Scientist: The target is the ribosomal silencing factor RsfS from Nitrospirota, or possibly one domain of it: MSVSESKAKALAVASAILDKKATDVLILHIAKLTSVADYLVIGSGDSERQARAMADHVGDVLTAQGHRPLSTEGASSAKWVVMDFGDVIVHIFQKDIREHYALERLWGDAGQIRLPEERAVKAAPPTRTATRPARTRKRV

The starting design is a 65-residue minibinder: QPRRYTGEELAEKMLSHLKEIYEEYGVEGVEFLARVLDRLLRRAGIRSERFEEFMEFLEEEKRKQ

Here is the predicted structure of the unmutated complex.
């Protein structure tokens, strides 16, 4: 997979919502499936307040990089916020709502990049052989 | 090599998903998702009569409230 400006933007979005303690952060690479966008970034929060904080932070981070959204929908209730940056579309859900709408199933053919939660980053697995790249083994 | 969805395939995939949500949660449960997906299709220049008919159906169901 080649690095692109859209991928960097998706990673910045994912990092921004992780800064606000998002869970189940998932990046879907849809550029090979359709022209509507290159990436979707999906994350969950526990409350309206947290979801709103995530959306606000994404907006701040991306604006500082010169990227303004084409649209933002759902921010007032913050049960499901959609921020459309054109090539990257952000979905911020309250946890209960996410499972009911199953966007992951809709986009089941997409390549996935799952990001660790902030606490998971600090609990890195033991390194058995520090010289082996992790990507050479198939995952179960 | 992976193949892109045609516009028609994408619209049908989205429509099928919306109908599943509608069946379980009704108009109020599907309305926001339907609007988001409709916007994406329109931005990509994708026209689907079946998708448009479903959007009209949802509007009518909303008016019955």
């Amino acid at each position: 997979m080649s690095v692109s400006e859209s991928k960097a933007k998706a990673l910045a979005v994912a990092s921004a919502i992780l800064d606000k303690k998002a869970t189940d952060v998932l990046i879907l690479h849809i550029a090979k499936l359709t022209s509507v966008a290159d990436y979707l970034v999906i994350g969950s929060g526990d409350s309206e307040r947290q979801a709103r904080a995530m959306a606000d932070h994404v907006g701040d981070v991306l604006t500082a990089q010169g990227h303004r959204p084409l649209s933002t929908e759902g921010a007032s209730s913050a049960k499901w916020v959609v921020m459309d940056f054109g090539d990257v579309i952000v979905h911020i859900f309250q946890k209960d709502i996410r499972e009911h709408y199953a966007l992951e199933r809709l986009w089941g053919d997409a390549g996935q990049i799952r990001l660790p939660e902030e606490r998971a980053v600090k609990a890195a697995p033991p390194t058995r052989t520090a010289t082996r790249p992790a990507r050479t083994r198939k995952r179960v | 090599q992976p193949r892109r969805y045609t516009g028609e395939e994408l619209a049908e995939k989205m429509l099928s998903h919306l109908k599943e949500i509608y069946e379980e949660y009704g108009v109020e449960g599907v309305e926001f998702l339907a609007r988001v997906l409709d916007r994406l299709l329109r931005r990509a220049g994708i026209r689907s009569e079946r998708f448009e008919e479903f959007m009209e159906f949802l509007e009518e169901e909303k008016r019955k409230q």

How does it sit?

Colleague: Every structure and binding outcome here is a computational prediction, not a measurement. The binder's opening loop lies along the target's loop at Ala31 to Thr34. Its first helix runs beside the target's helical stretch from His100 to Trp107, and its second crosses strands carrying the target's Glu73, Trp80, Val82 and Asp84. This design is our reference until an edit improves on it.

Scientist: Does Met14 to Gln, in the binder's first helix, favour or disfavour binding?

Colleague: It is predicted to do neither. Met14 rests against the target's Trp107, whereas Gln leans on neighbouring Leu106. Elsewhere, the binder's Ala44 gains contact with the target's Val36, and its Leu37 loses Leu106. An uncharged polar chain of similar length seems tolerable here.

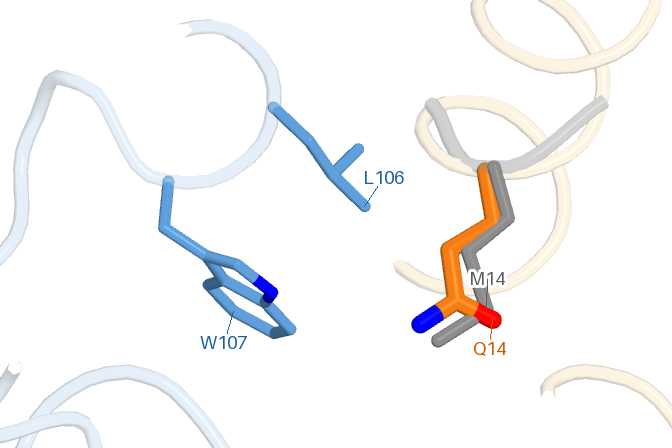
Met14 to Gln beside the target's Leu106 and Trp107, with the old side chain gray, the new one orange and target residues blue. In every panel, a dashed line is a polar contact in that particular model; the discussion ignores those that don't recur across predictions.

Scientist: I only want edits that improve binding. Does Glu20 to Asn qualify?

Colleague: It doesn't; predicted binding is flat. Glu20, on the first helix, forms a salt bridge with the target's Arg105. The shorter, neutral Asn finds no lasting partner, so that charge pair apparently contributes little.

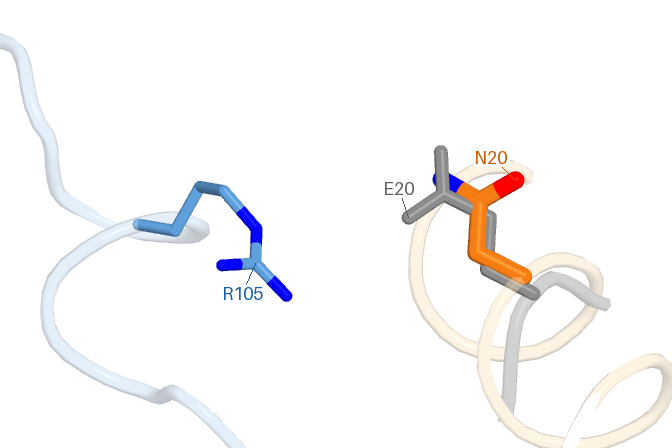
Glu20 to Asn, with the target's Arg105.

Scientist: How does Lys13 to Gly fare against the reference?

Colleague: It fares worse in the predictions. Lys13 lies against the target's Leu106 and hydrogen-bonds to its backbone, while Gly hardly reaches it. Glycine also tends to destabilise helices, so the cost could come from lost contacts, a looser first helix or both.

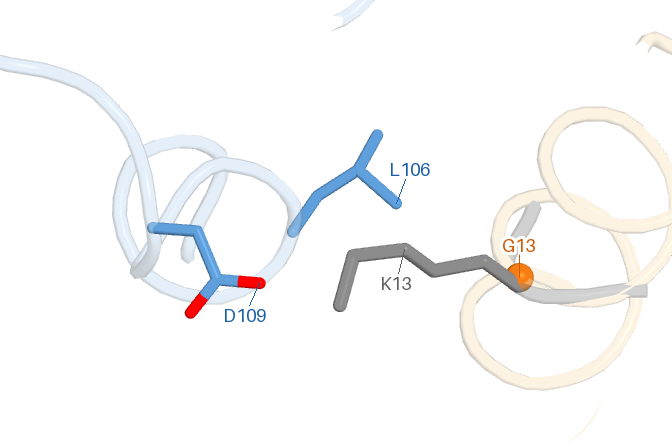
Lys13 to Gly, with the target's Leu106 and Asp109.

Scientist: What would you expect Tyr25 to Phe to do to binding strength?

Colleague: Probably nothing. Removing the hydroxyl from this first-helix residue ends its hydrogen bond to the target's His100, but the ring still sits against that histidine. The hydroxyl looks dispensable.

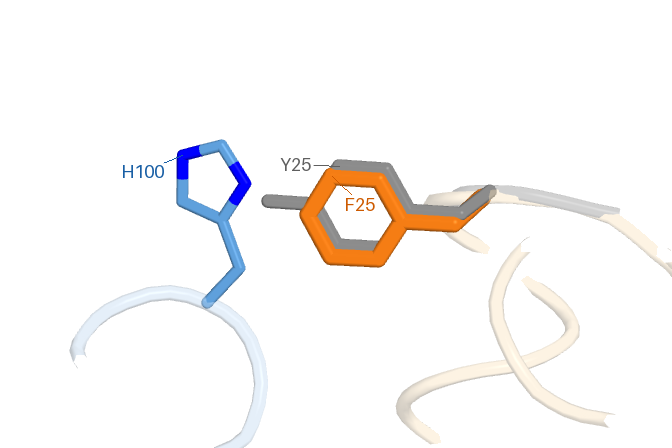
Tyr25 to Phe, with the target's His100.

Scientist: What's the verdict on Arg3 to His, in the opening loop?

Colleague: Indifferent, with no real change in computed binding. Both side chains only graze the target's Lys32 and Leu33, so there is little interaction to lose.

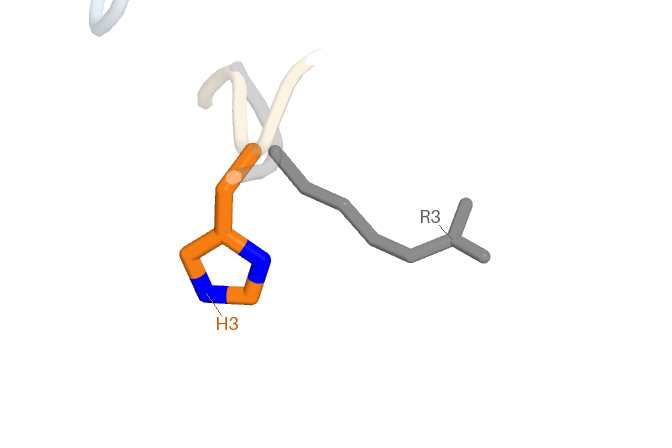
Arg3 to His, with no target residue close enough to be drawn.

Scientist: Does Ala44 to Gly, on the second helix, help or hinder binding?

Colleague: Neither, according to the predictions. Ala44 just brushes the target's Ser35 and Val36, and Gly still brushes the valine. The binder's Arg43 also settles against the target's Gly86. The methyl group seems too peripheral to matter.

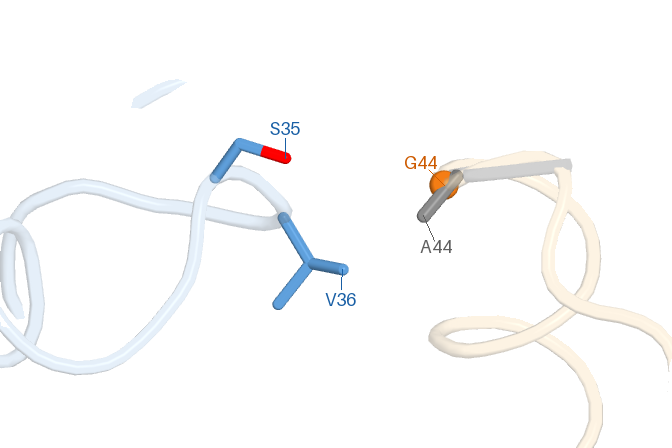
Ala44 to Gly, with the target's Ser35 and Val36.

Scientist: Does Phe32 to Lys, on the same helix, qualify as an improvement?

Colleague: It qualifies; predicted binding goes up, and this design becomes the reference. Phe32 spreads over the target's Glu73, Gly74, Trp80 and Val82. Lys lies along Trp80 and hydrogen-bonds to its backbone, while the binder's Arg43 loses a hydrogen bond to the backbone of the target's Val36. A flexible chain may suit this partly polar surface better than a rigid ring, though the contacts don't establish the cause.

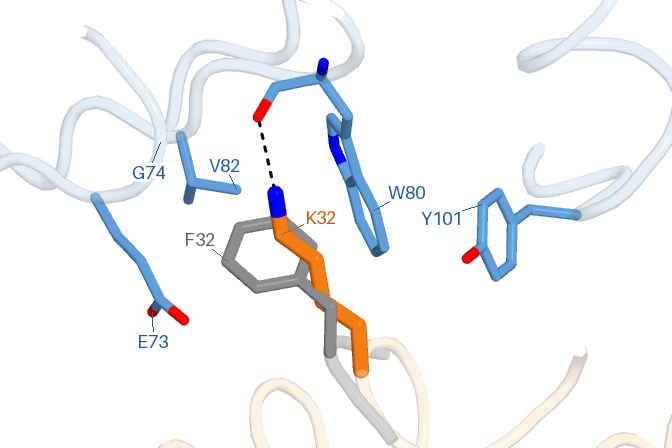
Phe32 to Lys, with the target's Glu73, Gly74, Trp80, Val82 and Tyr101.

Scientist: With Lys32 carried forward in the binder, how does Arg35 to Leu compare?

Colleague: It is predicted to fare about equally. Arg35, a turn further along the helix, pairs with the target's Glu73, and Leu makes no stable contact in its place. The binder's Pro2 picks up contact with the target's Leu33. Water competes for surface charges, which may be why this salt bridge is cheap to lose.

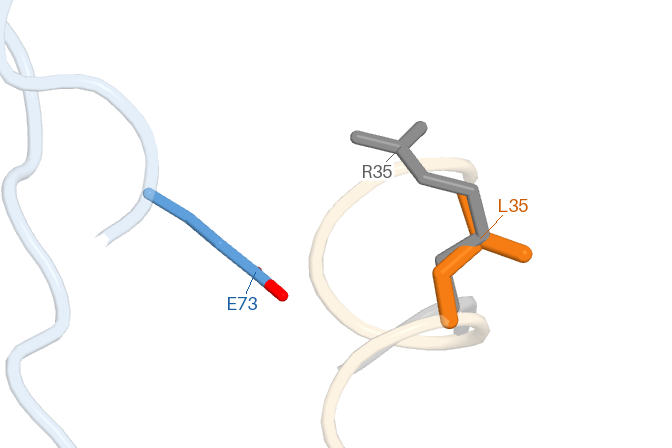
Arg35 to Leu, with the target's Glu73.

Scientist: What do you expect from Tyr5 to Gln, in the opening loop?

Colleague: Probably much weaker binding. Tyr5 packs against the target's Leu33, shares a backbone hydrogen bond with it and also hydrogen-bonds to the target's Asp109. Gln keeps only the backbone bond. The binder's Arg4 loses its bond to the target's Ala31, and its Ile21 loses Tyr101; new contacts from its Arg43 to the target's Val36 and Asp84 don't compensate. I infer that the tyrosine side chain anchors this loop.

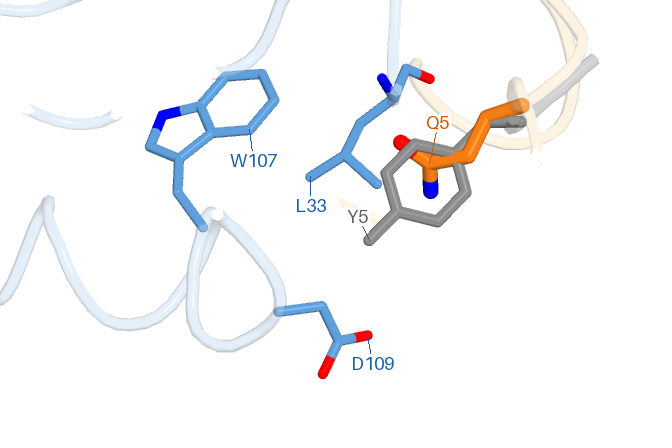
Tyr5 to Gln, with the target's Leu33, Trp107 and Asp109.

Scientist: And the verdict on Arg35 to Gln?

Colleague: Indifferent: modelled binding hardly moves. The salt bridge to the target's Glu73 goes again, with nothing steady replacing it. Since polar Gln and nonpolar Leu both serve, the position seems undemanding.

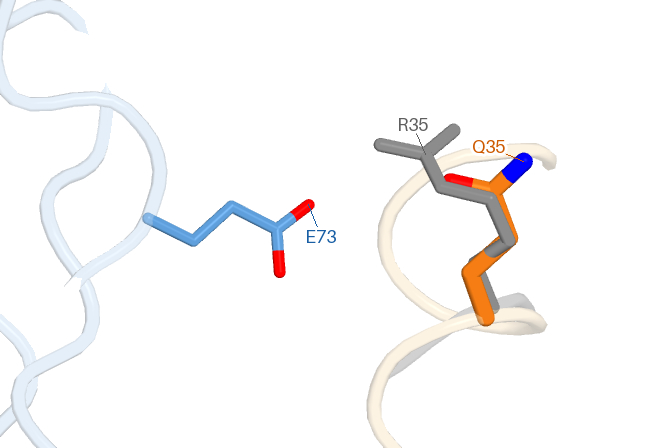
Arg35 to Gln, with the target's Glu73.

Scientist: Is Arg39 to Gln, on the second helix, favourable or unfavourable for binding?

Colleague: It is predicted to be neither. In the current reference, Arg39 also forms a salt bridge with the target's Glu73, which Gln scarcely reaches. The binder's Ile21 loses contact with the target's Tyr101 too. Arg35 is still present, so the two arginines might cover for each other.

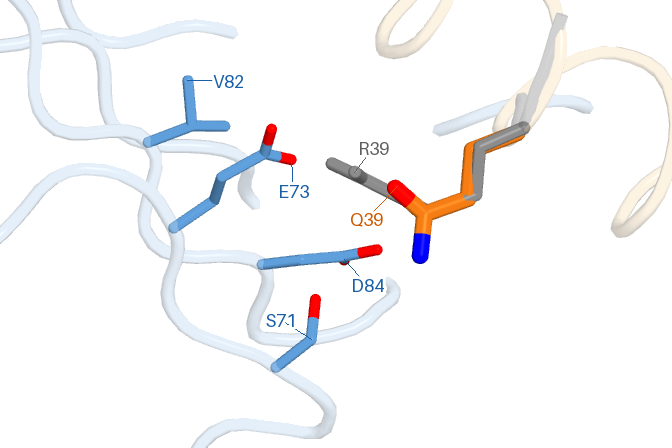
Arg39 to Gln, with the target's Ser71, Glu73, Val82 and Asp84.

Scientist: Does the binder's Val36 to Leu make the cut for better binding?

Colleague: It does; computed binding rises, making this the new reference. In the previous one, this second-helix valine only skims the target's Glu73, Trp80 and Val82. Leu reaches further and packs against Val82, although the binder's Arg35 loses its salt bridge to Glu73. Closer hydrophobic contact is the likely gain, and leucine's greater preference for helices may help.

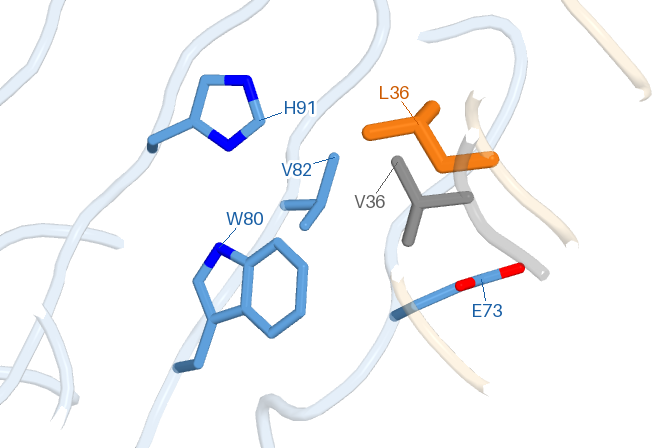
Val36 to Leu, with the target's Glu73, Trp80, Val82 and His91.

Scientist: The binder now carries Lys32 and Leu36. How does its Leu33 to Arg fare?

Colleague: Far worse, by prediction. This second-helix leucine nestles among the target's Trp80, Tyr101 and Leu103. Arg keeps those contacts and adds a hydrogen bond to the backbone of Tyr101, while the binder's His17 loses contact with the target's Ala102. Pulling a charge out of water into such a hydrophobic spot probably costs much more than the new bond repays.

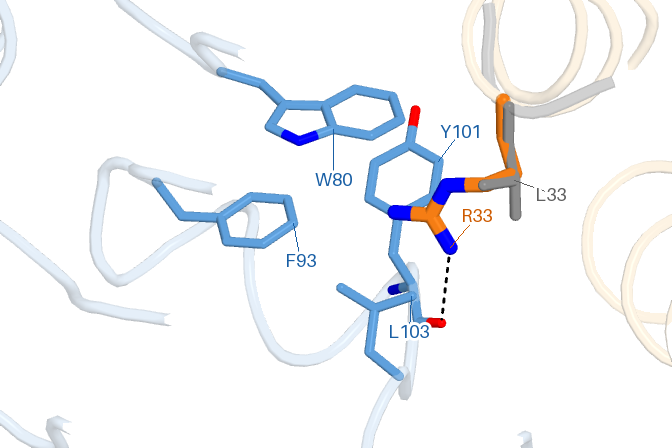
Leu33 to Arg, with the target's Trp80, Phe93, Tyr101 and Leu103.

Scientist: What should Arg4 to Lys do to binding strength?

Colleague: Probably nothing. Arg4, in the opening loop, hydrogen-bonds to the backbone of the target's Ala31 and lies against its Leu33 and Thr34. Lys keeps the leucine contact and makes a backbone-to-backbone bond with the target's Lys32 instead, apparently an even trade.

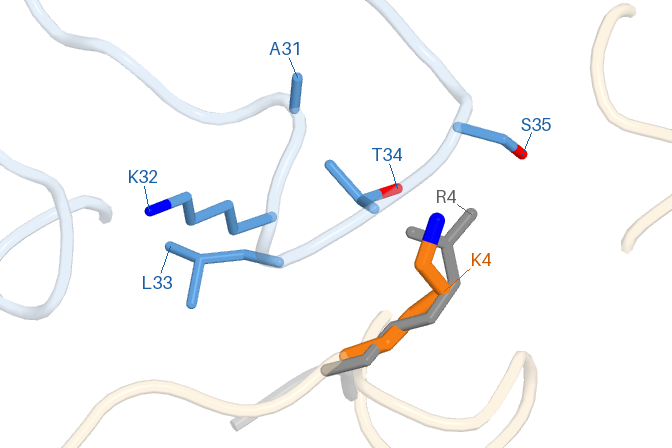
Arg4 to Lys, with the target's loop from Ala31 to Ser35.

Scientist: What's the verdict on the binder's Lys32 to Met?

Colleague: Indifferent, with no real change predicted. Met gives up the hydrogen bond to the backbone of the target's Trp80 and covers Glu73, Gly74, Trp80 and Val82, as Phe did. So neither that bond nor the positive charge looks essential. Lys and Met share a flexible, unbranched shape, which may be what counts, though Met is judged with Leu36 present and Phe without it.

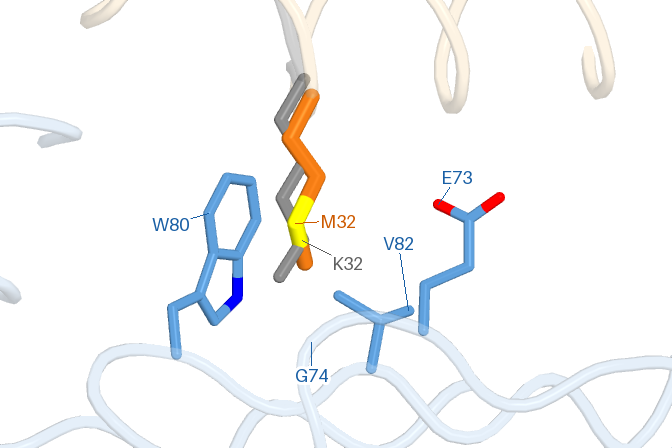
Lys32 to Met, with the target's Glu73, Gly74, Trp80 and Val82.

Scientist: Does Met14 to Lys favour or disfavour binding?

Colleague: It strongly disfavours predicted binding. Met14 touches the target's Trp107, and Lys touches both that and Leu106, so lost contact is no explanation. Given that neutral Gln is tolerated in the starting design, the likely trouble is a positive charge pressed against these hydrophobic side chains.

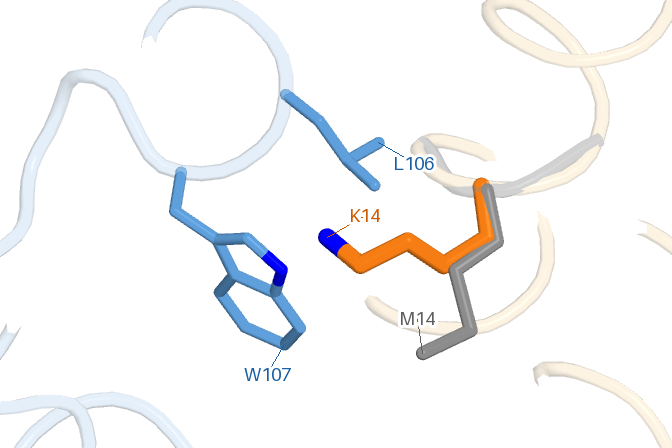
Met14 to Lys, with the target's Leu106 and Trp107.

Scientist: Does Arg39 to Asn earn a place as an improvement?

Colleague: It doesn't; modelled binding stays level. In this reference, Arg39 hydrogen-bonds to the target's Ser71 and forms salt bridges with Glu73 and Asp84. Asn holds none of them, but the binder's Arg35 resumes its pairing with Glu73. That fits the idea that neighbouring arginines can share the job.

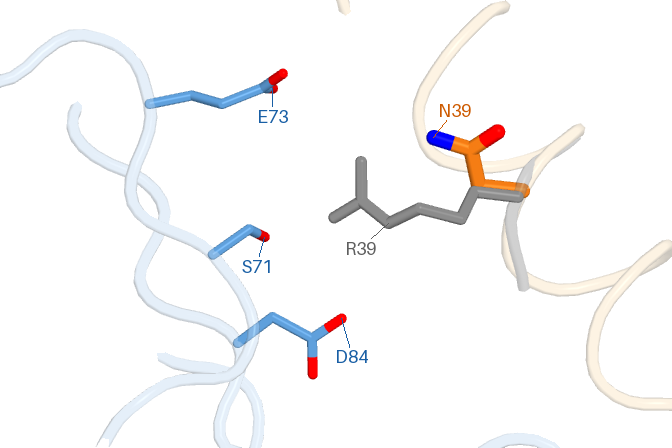
Arg39 to Asn, with the target's Ser71, Glu73 and Asp84.

Scientist: How does Arg4 to Trp fare against the reference?

Colleague: About equally, in the predictions. Trp loses the bond to the target's Ala31, makes a backbone-to-backbone bond with its Lys32, and lies across its Leu33, Thr34 and Ser35. The wider coverage brings no clear gain, suggesting that this position accepts quite different large side chains.

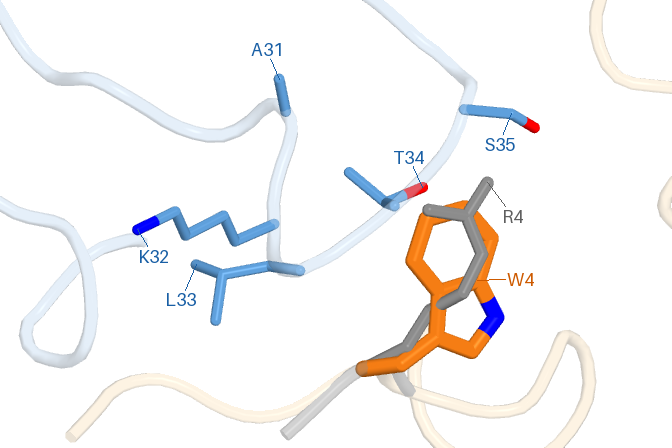
Arg4 to Trp, with the old binder laid onto the new pose beside the target's Ala31 to Ser35.

Scientist: What would you expect of Tyr5 to Asp?

Colleague: Probably far weaker binding. Like Gln, Asp retains the backbone bond to the target's Leu33 but loses both the packing against it and the hydrogen bond to the target's Asp109. Repulsion between the aspartates could add to the cost, but neutral Gln also does badly, so the missing tyrosine is the simpler explanation. Ring and hydroxyl disappear together, leaving their separate roles unresolved.

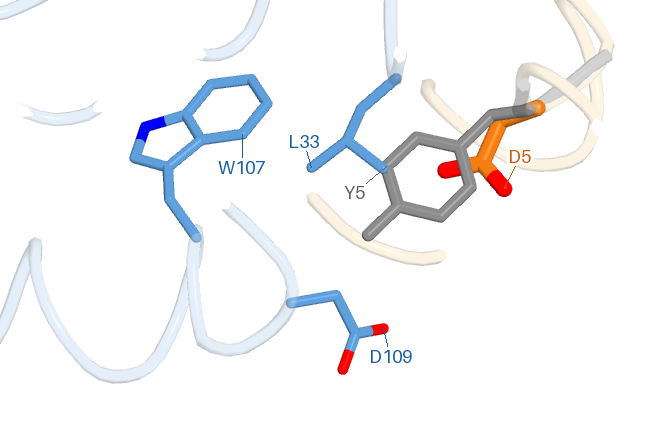
Tyr5 to Asp, with the target's Leu33, Trp107 and Asp109.

Scientist: Which design comes out best overall?

Colleague: The one carrying Phe32 to Lys and Val36 to Leu. It is predicted to bind far better than the start, with a confidently modelled interface.

Its sequence is: QPRRYTGEELAEKMLSHLKEIYEEYGVEGVEKLARLLDRLLRRAGIRSERFEEFMEFLEEEKRKQ

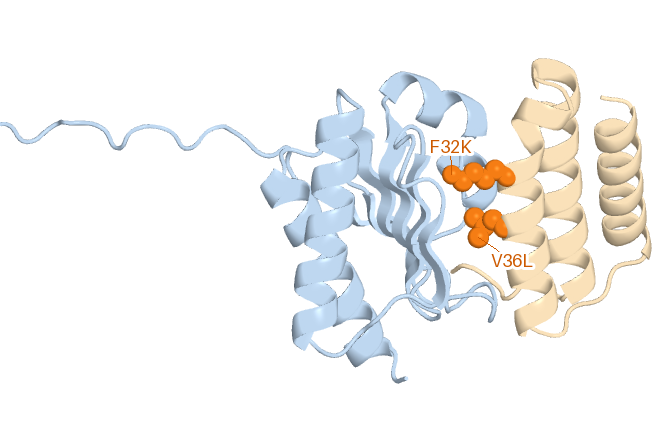
The whole final complex, with the target pale blue, the binder pale orange and the side chains that differ from the start as orange spheres.

Scientist: So what does this target want from a binder?

Colleague: The predictions favour a well-fitted, largely hydrophobic interface. In the binder's loop, keep Tyr5 against the target's Leu33 and Asp109. On the first helix, keep Lys13 reaching the target's Leu106, and an uncharged residue such as Met14 beside its Trp107. On the second, they favour Leu33 among the target's Trp80, Tyr101 and Leu103, Leu36 reaching its Val82, and a flexible Lys or Met at position 32 alongside its Trp80.

Binder positions 3, 4, 20, 25, 35, 39 and 44 tolerate the individual edits tried, and the salt bridges from 20, 35 and 39 each seem expendable alone. Other contacts, including those of the binder's Leu10, His17 and Leu40, are untested by direct edits. The predictions argue against replacing Tyr5 with a smaller polar residue, putting Gly at 13, or placing a positive charge at 14 or 33, even when it appears to add contacts.